Biochemist: How does a nanobody grip a surface where aromatic rings lie among charged side chains? It has to cover the greasy parts without stranding polar groups. The target is a transposase IS200-like domain-containing protein from a candidate division TA06 bacterium.

Target sequence: MKRPRPPHIYVDNADYFLTMATYEHHSLFDTDEKKWLLKTALDHAVNTSGYFLHGWVILCSHLHVLIRITLGATLPGFVSRITGKSGIELNKLDGKPGRRVWYQYWDRCVRNESDFYVRLNYIHQNCVKHGYVDDMSLYLFSSYREYVERHGQKWVDECFRMYPVVDFAPEEGLE

Starting nanobody, numbered sequentially: QVQLVESGGGLVQPGRSLRLSCAASGYTLGYYPIAWYRQAPGKQRELVASILGRGSTYYADSVKGRFTISRDNGKNTVYLQMNSLKPEDTAVYYCNVGAQGYWGQGTQVTVSS

The two are predicted to dock like this:
Amino acid sequence: MKRPRPPHIYVDNADYFLTMATYEHHSLFDTDEKKWLLKTALDHAVNTSGYFLHGWVILCSHLHVLIRITLGATLPGFVSRITGKSGIELNKLDGKPGRRVWYQYWDRCVRNESDFYVRLNYIHQNCVKHGYVDDMSLYLFSSYREYVERHGQKWVDECFRMYPVVDFAPEEGLE
Amino acid sequence: QVQLVESGGGLVQPGRSLRLSCAASGYTLGYYPIAWYRQAPGKQRELVASILGRGSTYYADSVKGRFTISRDNGKNTVYLQMNSLKPEDTAVYYCNVGAQGYWGQGTQVTVSS
């Protein structure tokens, strides 16, 4: 089995890339209603923590977020709010009390501007990478459309040109 | 808590200039995405200008060549320099940061004889 998760020393007031995966990679969030249920749990956790949500994508078996955290020690509690709320509500919706919904999460401190935008672009392209859609604008469950609306298509296109998406280490995420 | 405060609006004659400011508190602007919007009475809010990271800028066609967006990270402030103002530029101007769309109350710009 994989080695235990190492202890983290979290950096306060920093950007983090977070990946959360369902148990055994089951496609549990497989309808629009379920994906919005998870988005609601994410938004609640963001509002409660005072974190700043920069980017997000929700897929059937995992979630990626780019967040600014305030106190680093609060990150595990932030994750627990999402997994707790979404797990209970999903199981109620499916009529499966006690089902294990979530497996584990991984986090990475974002080091600089390039790292931030590469990860933001990765988040937005993830639905295409996993074959959900051929065009990022067609996927409702990501922050892509919010960036197009707020900054314009030319801004988004230049962001992808300047900060091309790269693959991240396999043991840190599902891809 | 994140706050955005727009200022620098006013009543000006056509052809004049104004410089709008957006002061941010509760987080550091850094390299985050920033944009200016405007909303005229009875119209939808429209994107005016945006900045990508620390350098690249983008403008609506209606303002290109007349308006300049910039940021001063030392003052944690974003600016919109508006030259050659036209009556069509009359609107409330808002700045916006990030995916969640933090908005201020806006600043009124009125271009009229």

Structural biologist: Every structure and outcome here is a model's prediction, with no laboratory measurement behind it.

Biochemist: Binder N96, in CDR3, grazes target R150. Would N96H outcompete the starting design?

Structural biologist: Yes, plausibly, by the prediction, and it becomes the incumbent. Histidine packs against R150, as does binder W103, so better coverage of that arginine may explain it.

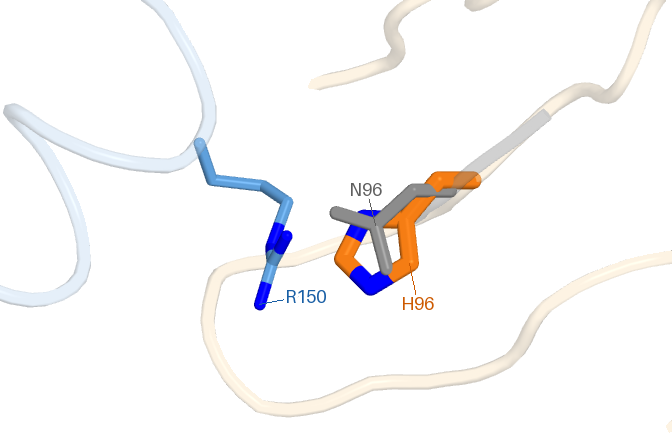
N96H beside target R150, with the old side chain gray, the new orange and the target blue. Here and below, any dashes link polar atoms that lie close in one sampled model; the text counts only contacts that most of the models share.

Biochemist: In CDR1, Y27 contacts target F52, H54 and R68, and Y31 contacts D15 and F116. CDR2's L52 lies against target Y117 and W155. Is Y27F/Y31V/L52Y tighter or looser than the incumbent?

Structural biologist: Far looser in the prediction, with no reliable pose. Losing Y31's ring or crowding position 52 could be responsible.

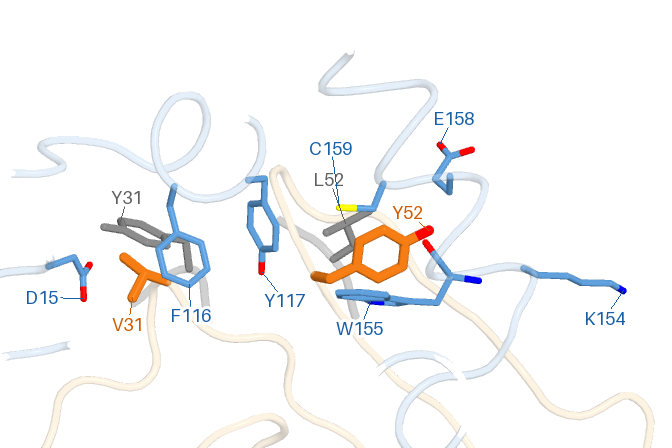
L52Y and Y31V overlaid on the incumbent's pose, near target F116, Y117 and W155.

Biochemist: Binder P33 nestles among target Y117, Y147, H151 and W155, I34 brushes H151, and H96 meets R150. Would P33M/I34Q/H96Q hurt the grip?

Structural biologist: Yes, predicted binding weakens greatly, and no convincing complex forms. Compact proline may suit that aromatic cluster, though three mutations share the blame.

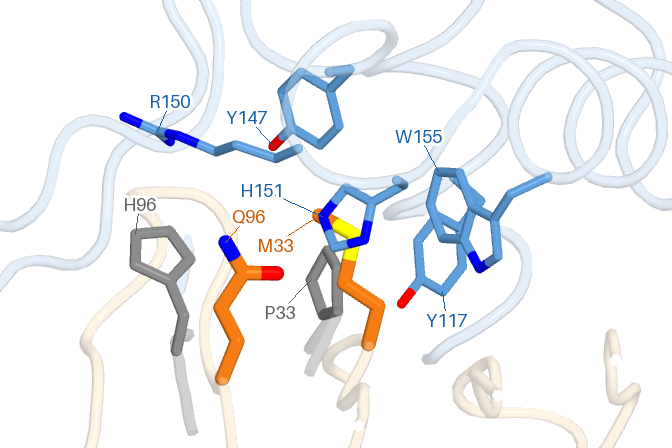
P33M and H96Q with target Y147, R150, H151 and W155.

Biochemist: Binder I51's backbone hydrogen-bonds to target W155, L52 lies against it, and A99 touches E146 and Y147. Is my colleague right that I51L/L52M/A99L binds more poorly?

Structural biologist: No, it is predicted to bind more strongly and becomes the incumbent. L51 loses the bond, but M52 reaches target Y163, and L99 adds L53, H54 and S143. Fuller hydrophobic packing is the likely reason.

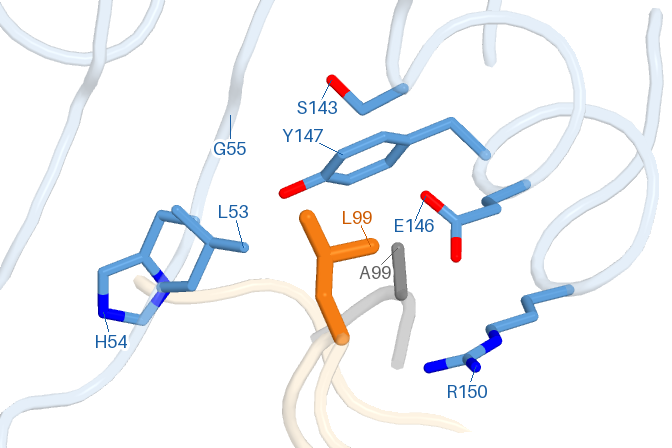
A99L among target L53, H54, S143, E146 and Y147.

Biochemist: Binder P33 and M52 share target Y117 and W155, while S56 skims E158 and M162. What happens with P33H/M52D/S56Y?

Structural biologist: Modelled binding gets much weaker, without a dependable pose. Aspartate would put charge into a greasy patch, and histidine may crowd proline's niche.

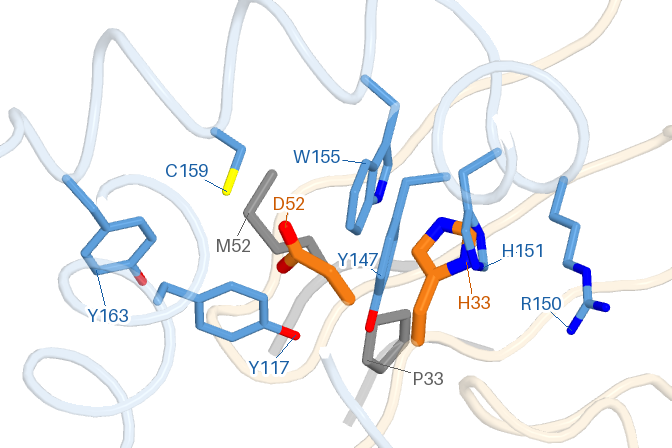
P33H and M52D overlaid on the incumbent's pose, near target Y117, H151 and W155.

Biochemist: Binder G26 grazes target F52, M52 spans Y117 to Y163, and G53's backbone bonds to Y117. Would G26S/M52V/G53Y outcompete the incumbent?

Structural biologist: No, it is expected to lose. S26 changes little. Y53 packs against target E113 and Y117 but forfeits the bond, and valine touches only W155 and E158, probably being too short.

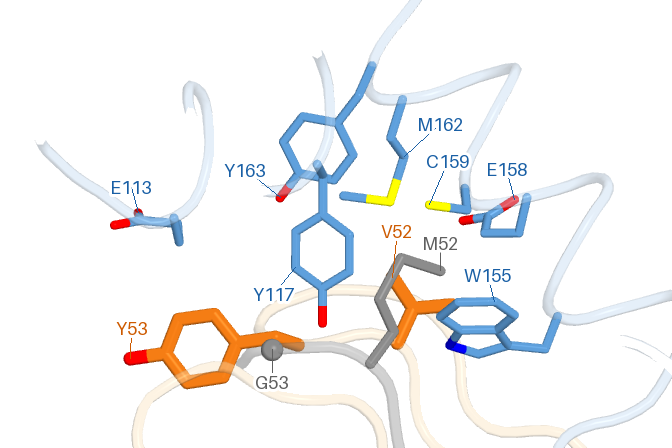
M52V and G53Y with target E113, Y117, W155 and Y163.

Biochemist: Binder Y31 bonds to target D15 and covers N112, E113 and F116. A35 brushes R150 and H151, and S56 skims E158. Is Y31N/A35N/S56R tighter or looser?

Structural biologist: Much looser, as modelled, and the pose shifts. N31 and N35 make only glancing contacts. R56 forms a salt bridge with target E158, which apparently cannot offset the lost ring.

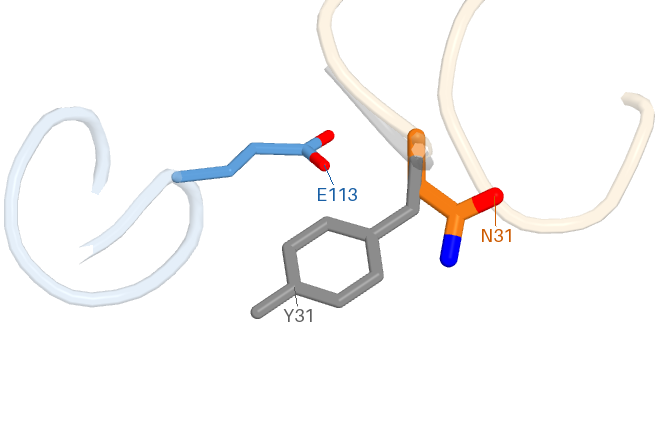
Y31N near target E113, with the old binder overlaid on the new pose.

Biochemist: Binder S50 rests on target H151, M52 on W155, and Y102 on F52. Would S50N/M52D/Y102L hurt the grip?

Structural biologist: Yes, severely in the prediction, leaving no trustworthy pose. Aspartate at 52 is again a suspect, though never tested alone.

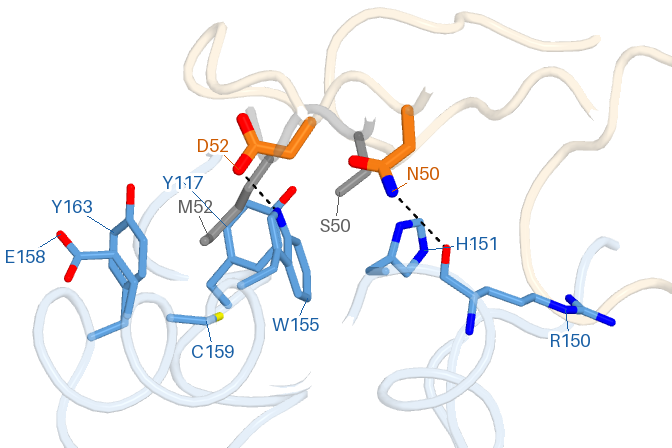
M52D and S50N with target Y117, H151 and W155.

Biochemist: Binder Y32 hydrogen-bonds to target D15 and R68, S50 touches H151, and L99 spans L53 to Y147. My colleague expects Y32F/S50D/L99I to bind more poorly. Do you?

Structural biologist: Yes, the prediction is far worse. D50 bonds to target H151, but F32 packs without either hydrogen bond, and I99 keeps only E146 and Y147. Both the missing hydroxyl and isoleucine's earlier branching may matter.

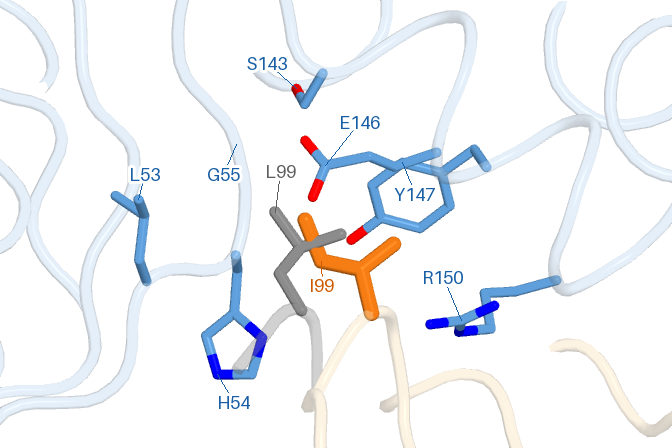
L99I among target L53, H54, E146 and Y147.

Biochemist: Binder P33 sits in its aromatic niche, R54's backbone bonds to target E113, and S56 skims E158. What happens with P33I/R54Q/S56R?

Structural biologist: Predicted binding drops sharply. Q54 keeps its bond, and R56 pairs with target E158 but approaches the like-charged R161. I33 gains a backbone bond to Y117 yet stops packing against it and Y147, suggesting a poorer fit.

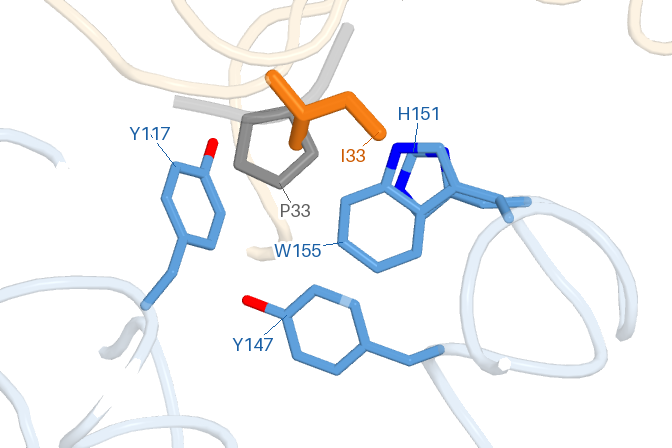
P33I among target Y117, Y147, H151 and W155.

Biochemist: Binder L99 contacts target L53, H54, S143, E146 and Y147. Would L99Q outcompete the incumbent?

Structural biologist: No, the model has it losing. Glutamine hydrogen-bonds to E146 but gives up L53 and S143. Hydrophobic filling seems worth more here than a polar bond.

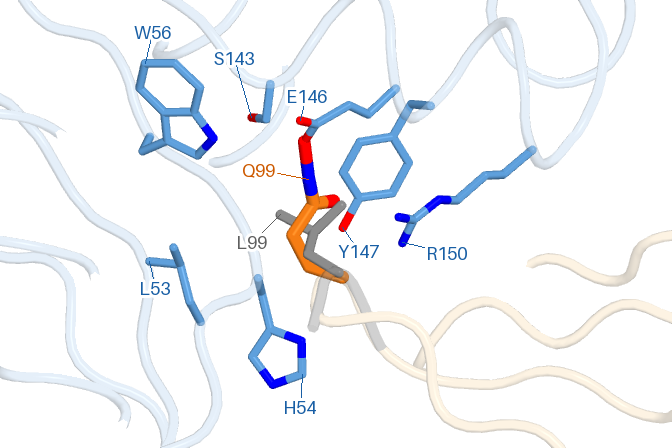
L99Q among target L53, H54, S143, E146 and Y147.

Biochemist: Besides bonding to target D15 and R68, binder Y32 packs against H54 and F116. Is Y32T tighter or looser?

Structural biologist: Far looser, by prediction. Threonine retains only H54. It has a hydroxyl, but presumably lacks the reach to bridge the charged pair, and has no ring to cover F116.

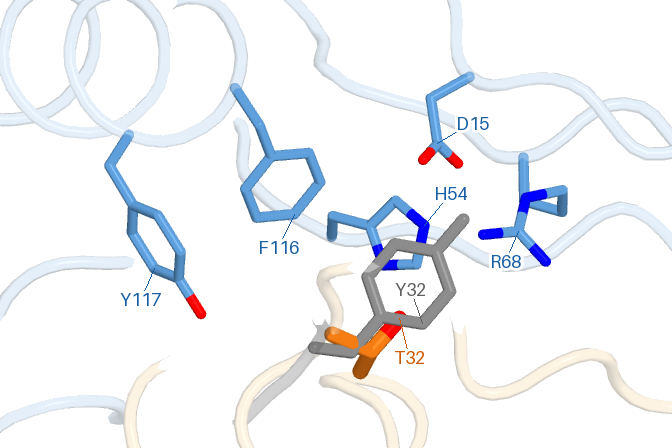
Y32T with target D15, H54, R68 and F116.

Biochemist: Its neighbour Y31 also bonds to target D15, while covering N112, E113 and F116. Would Y31F hurt the grip?

Structural biologist: No, predicted binding holds about steady, and the incumbent stays. Phenylalanine loses the D15 bond but keeps the packing and the backbone bond to target Y117, so the hydroxyl appears dispensable.

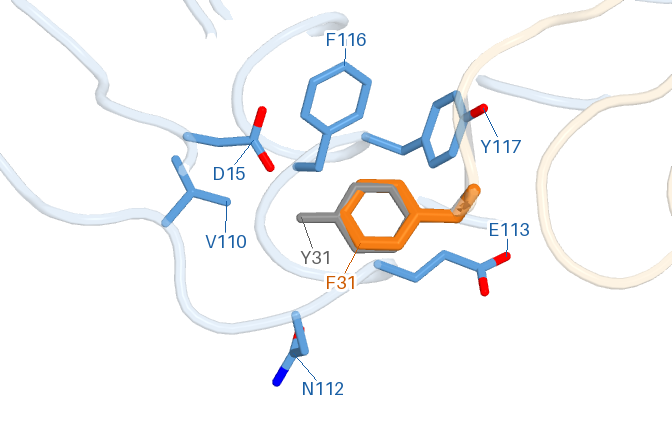
Y31F with target D15, N112, E113 and F116.

Biochemist: Binder M52 reaches target Y163, G53's backbone bonds to Y117, and L99 packs beside Y147. Does M52L/G53A/L99A bind more poorly, as my colleague thinks?

Structural biologist: Yes, much more poorly in the model. L52 loses target Y117 and Y163, A53 trades its bond for contact with E113, and A99 packs only against H54 and Y147. Thinner packing across both loops probably contributes.

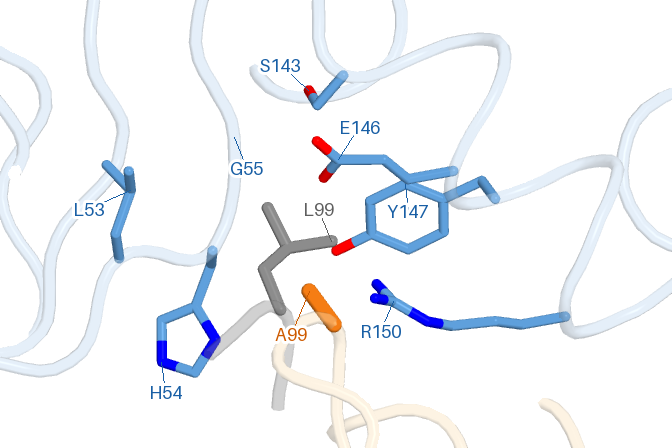
L99A among target L53, H54, E146 and Y147.

Biochemist: Binder I34 brushes target H151, G55 has no lasting contact, and H96 packs against and bonds to R150. What happens with I34A/G55F/H96N?

Structural biologist: Predicted binding improves, giving a new incumbent. A34 still brushes H151, F55 makes no stable contact, and N96 packs against R150 without the bond. Binder T28 gains target R68, but the contacts don't really explain the improvement.

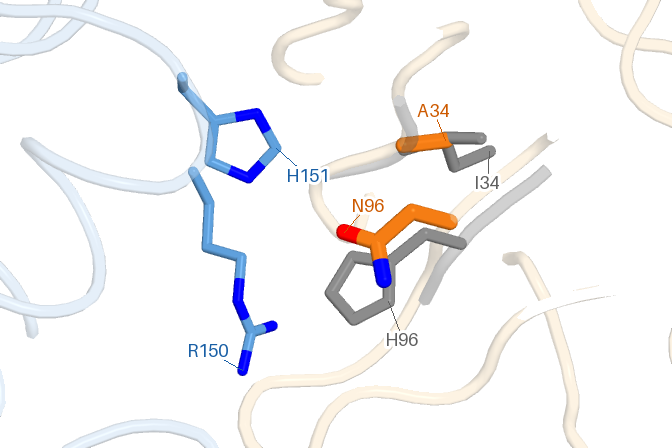
H96N and I34A beside target R150 and H151.

Biochemist: Binder M52 and Y58 both lie against target W155, Y58 also meets K154, and L99 spans L53 to Y147. Would M52L/Y58N/L99A outcompete the incumbent?

Structural biologist: No, it is predicted to lose. L52 keeps methionine's partners, but N58 merely grazes K154 and A99 sheds L53, S143 and E146, so those two are the likelier causes.

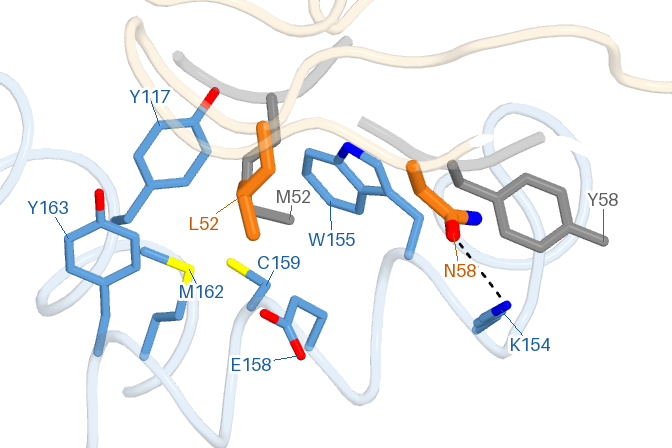
M52L and Y58N with target K154, W155 and Y163.

Biochemist: Which design comes out best overall?

Structural biologist: The one carrying I34A/I51L/L52M/G55F/A99L, with position 96 back to asparagine. It is predicted to bind far better than the start, through a confidently modelled interface.

Final sequence: QVQLVESGGGLVQPGRSLRLSCAASGYTLGYYPAAWYRQAPGKQRELVASLMGRFSTYYADSVKGRFTISRDNGKNTVYLQMNSLKPEDTAVYYCNVGLQGYWGQGTQVTVSS

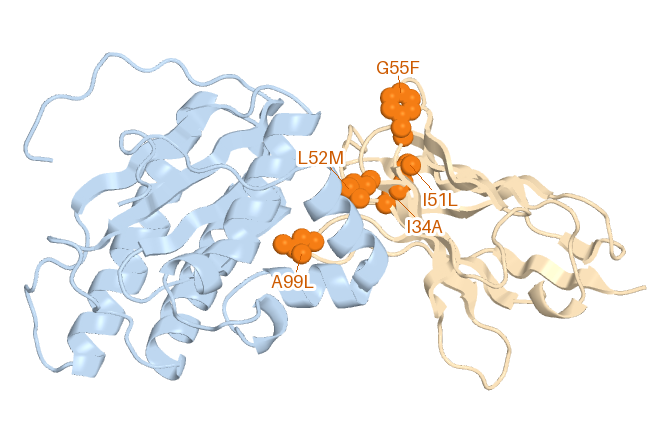
The final complex, with the target pale blue, the binder pale orange and side chains differing from the start as orange spheres.

Biochemist: So what does this target want?

Structural biologist: The predictions favor tyrosine at binder position 32, bridging target D15 and R68, and an aromatic ring at 31 over F116, hydroxyl optional. At 99 they favor leucine, filling the space between target L53 and Y147. Single mutations support those choices.

More tentatively, since the evidence comes from combined mutations, they favor proline at 33 in the aromatic cluster, methionine or perhaps leucine at 52 against target W155, glycine at 53 bonding to Y117, and tyrosine at 58 over K154 and W155. They argue against charge at 52, shrinking the rings at 31 and 32, and trading hydrophobic packing for a lone hydrogen bond or salt bridge.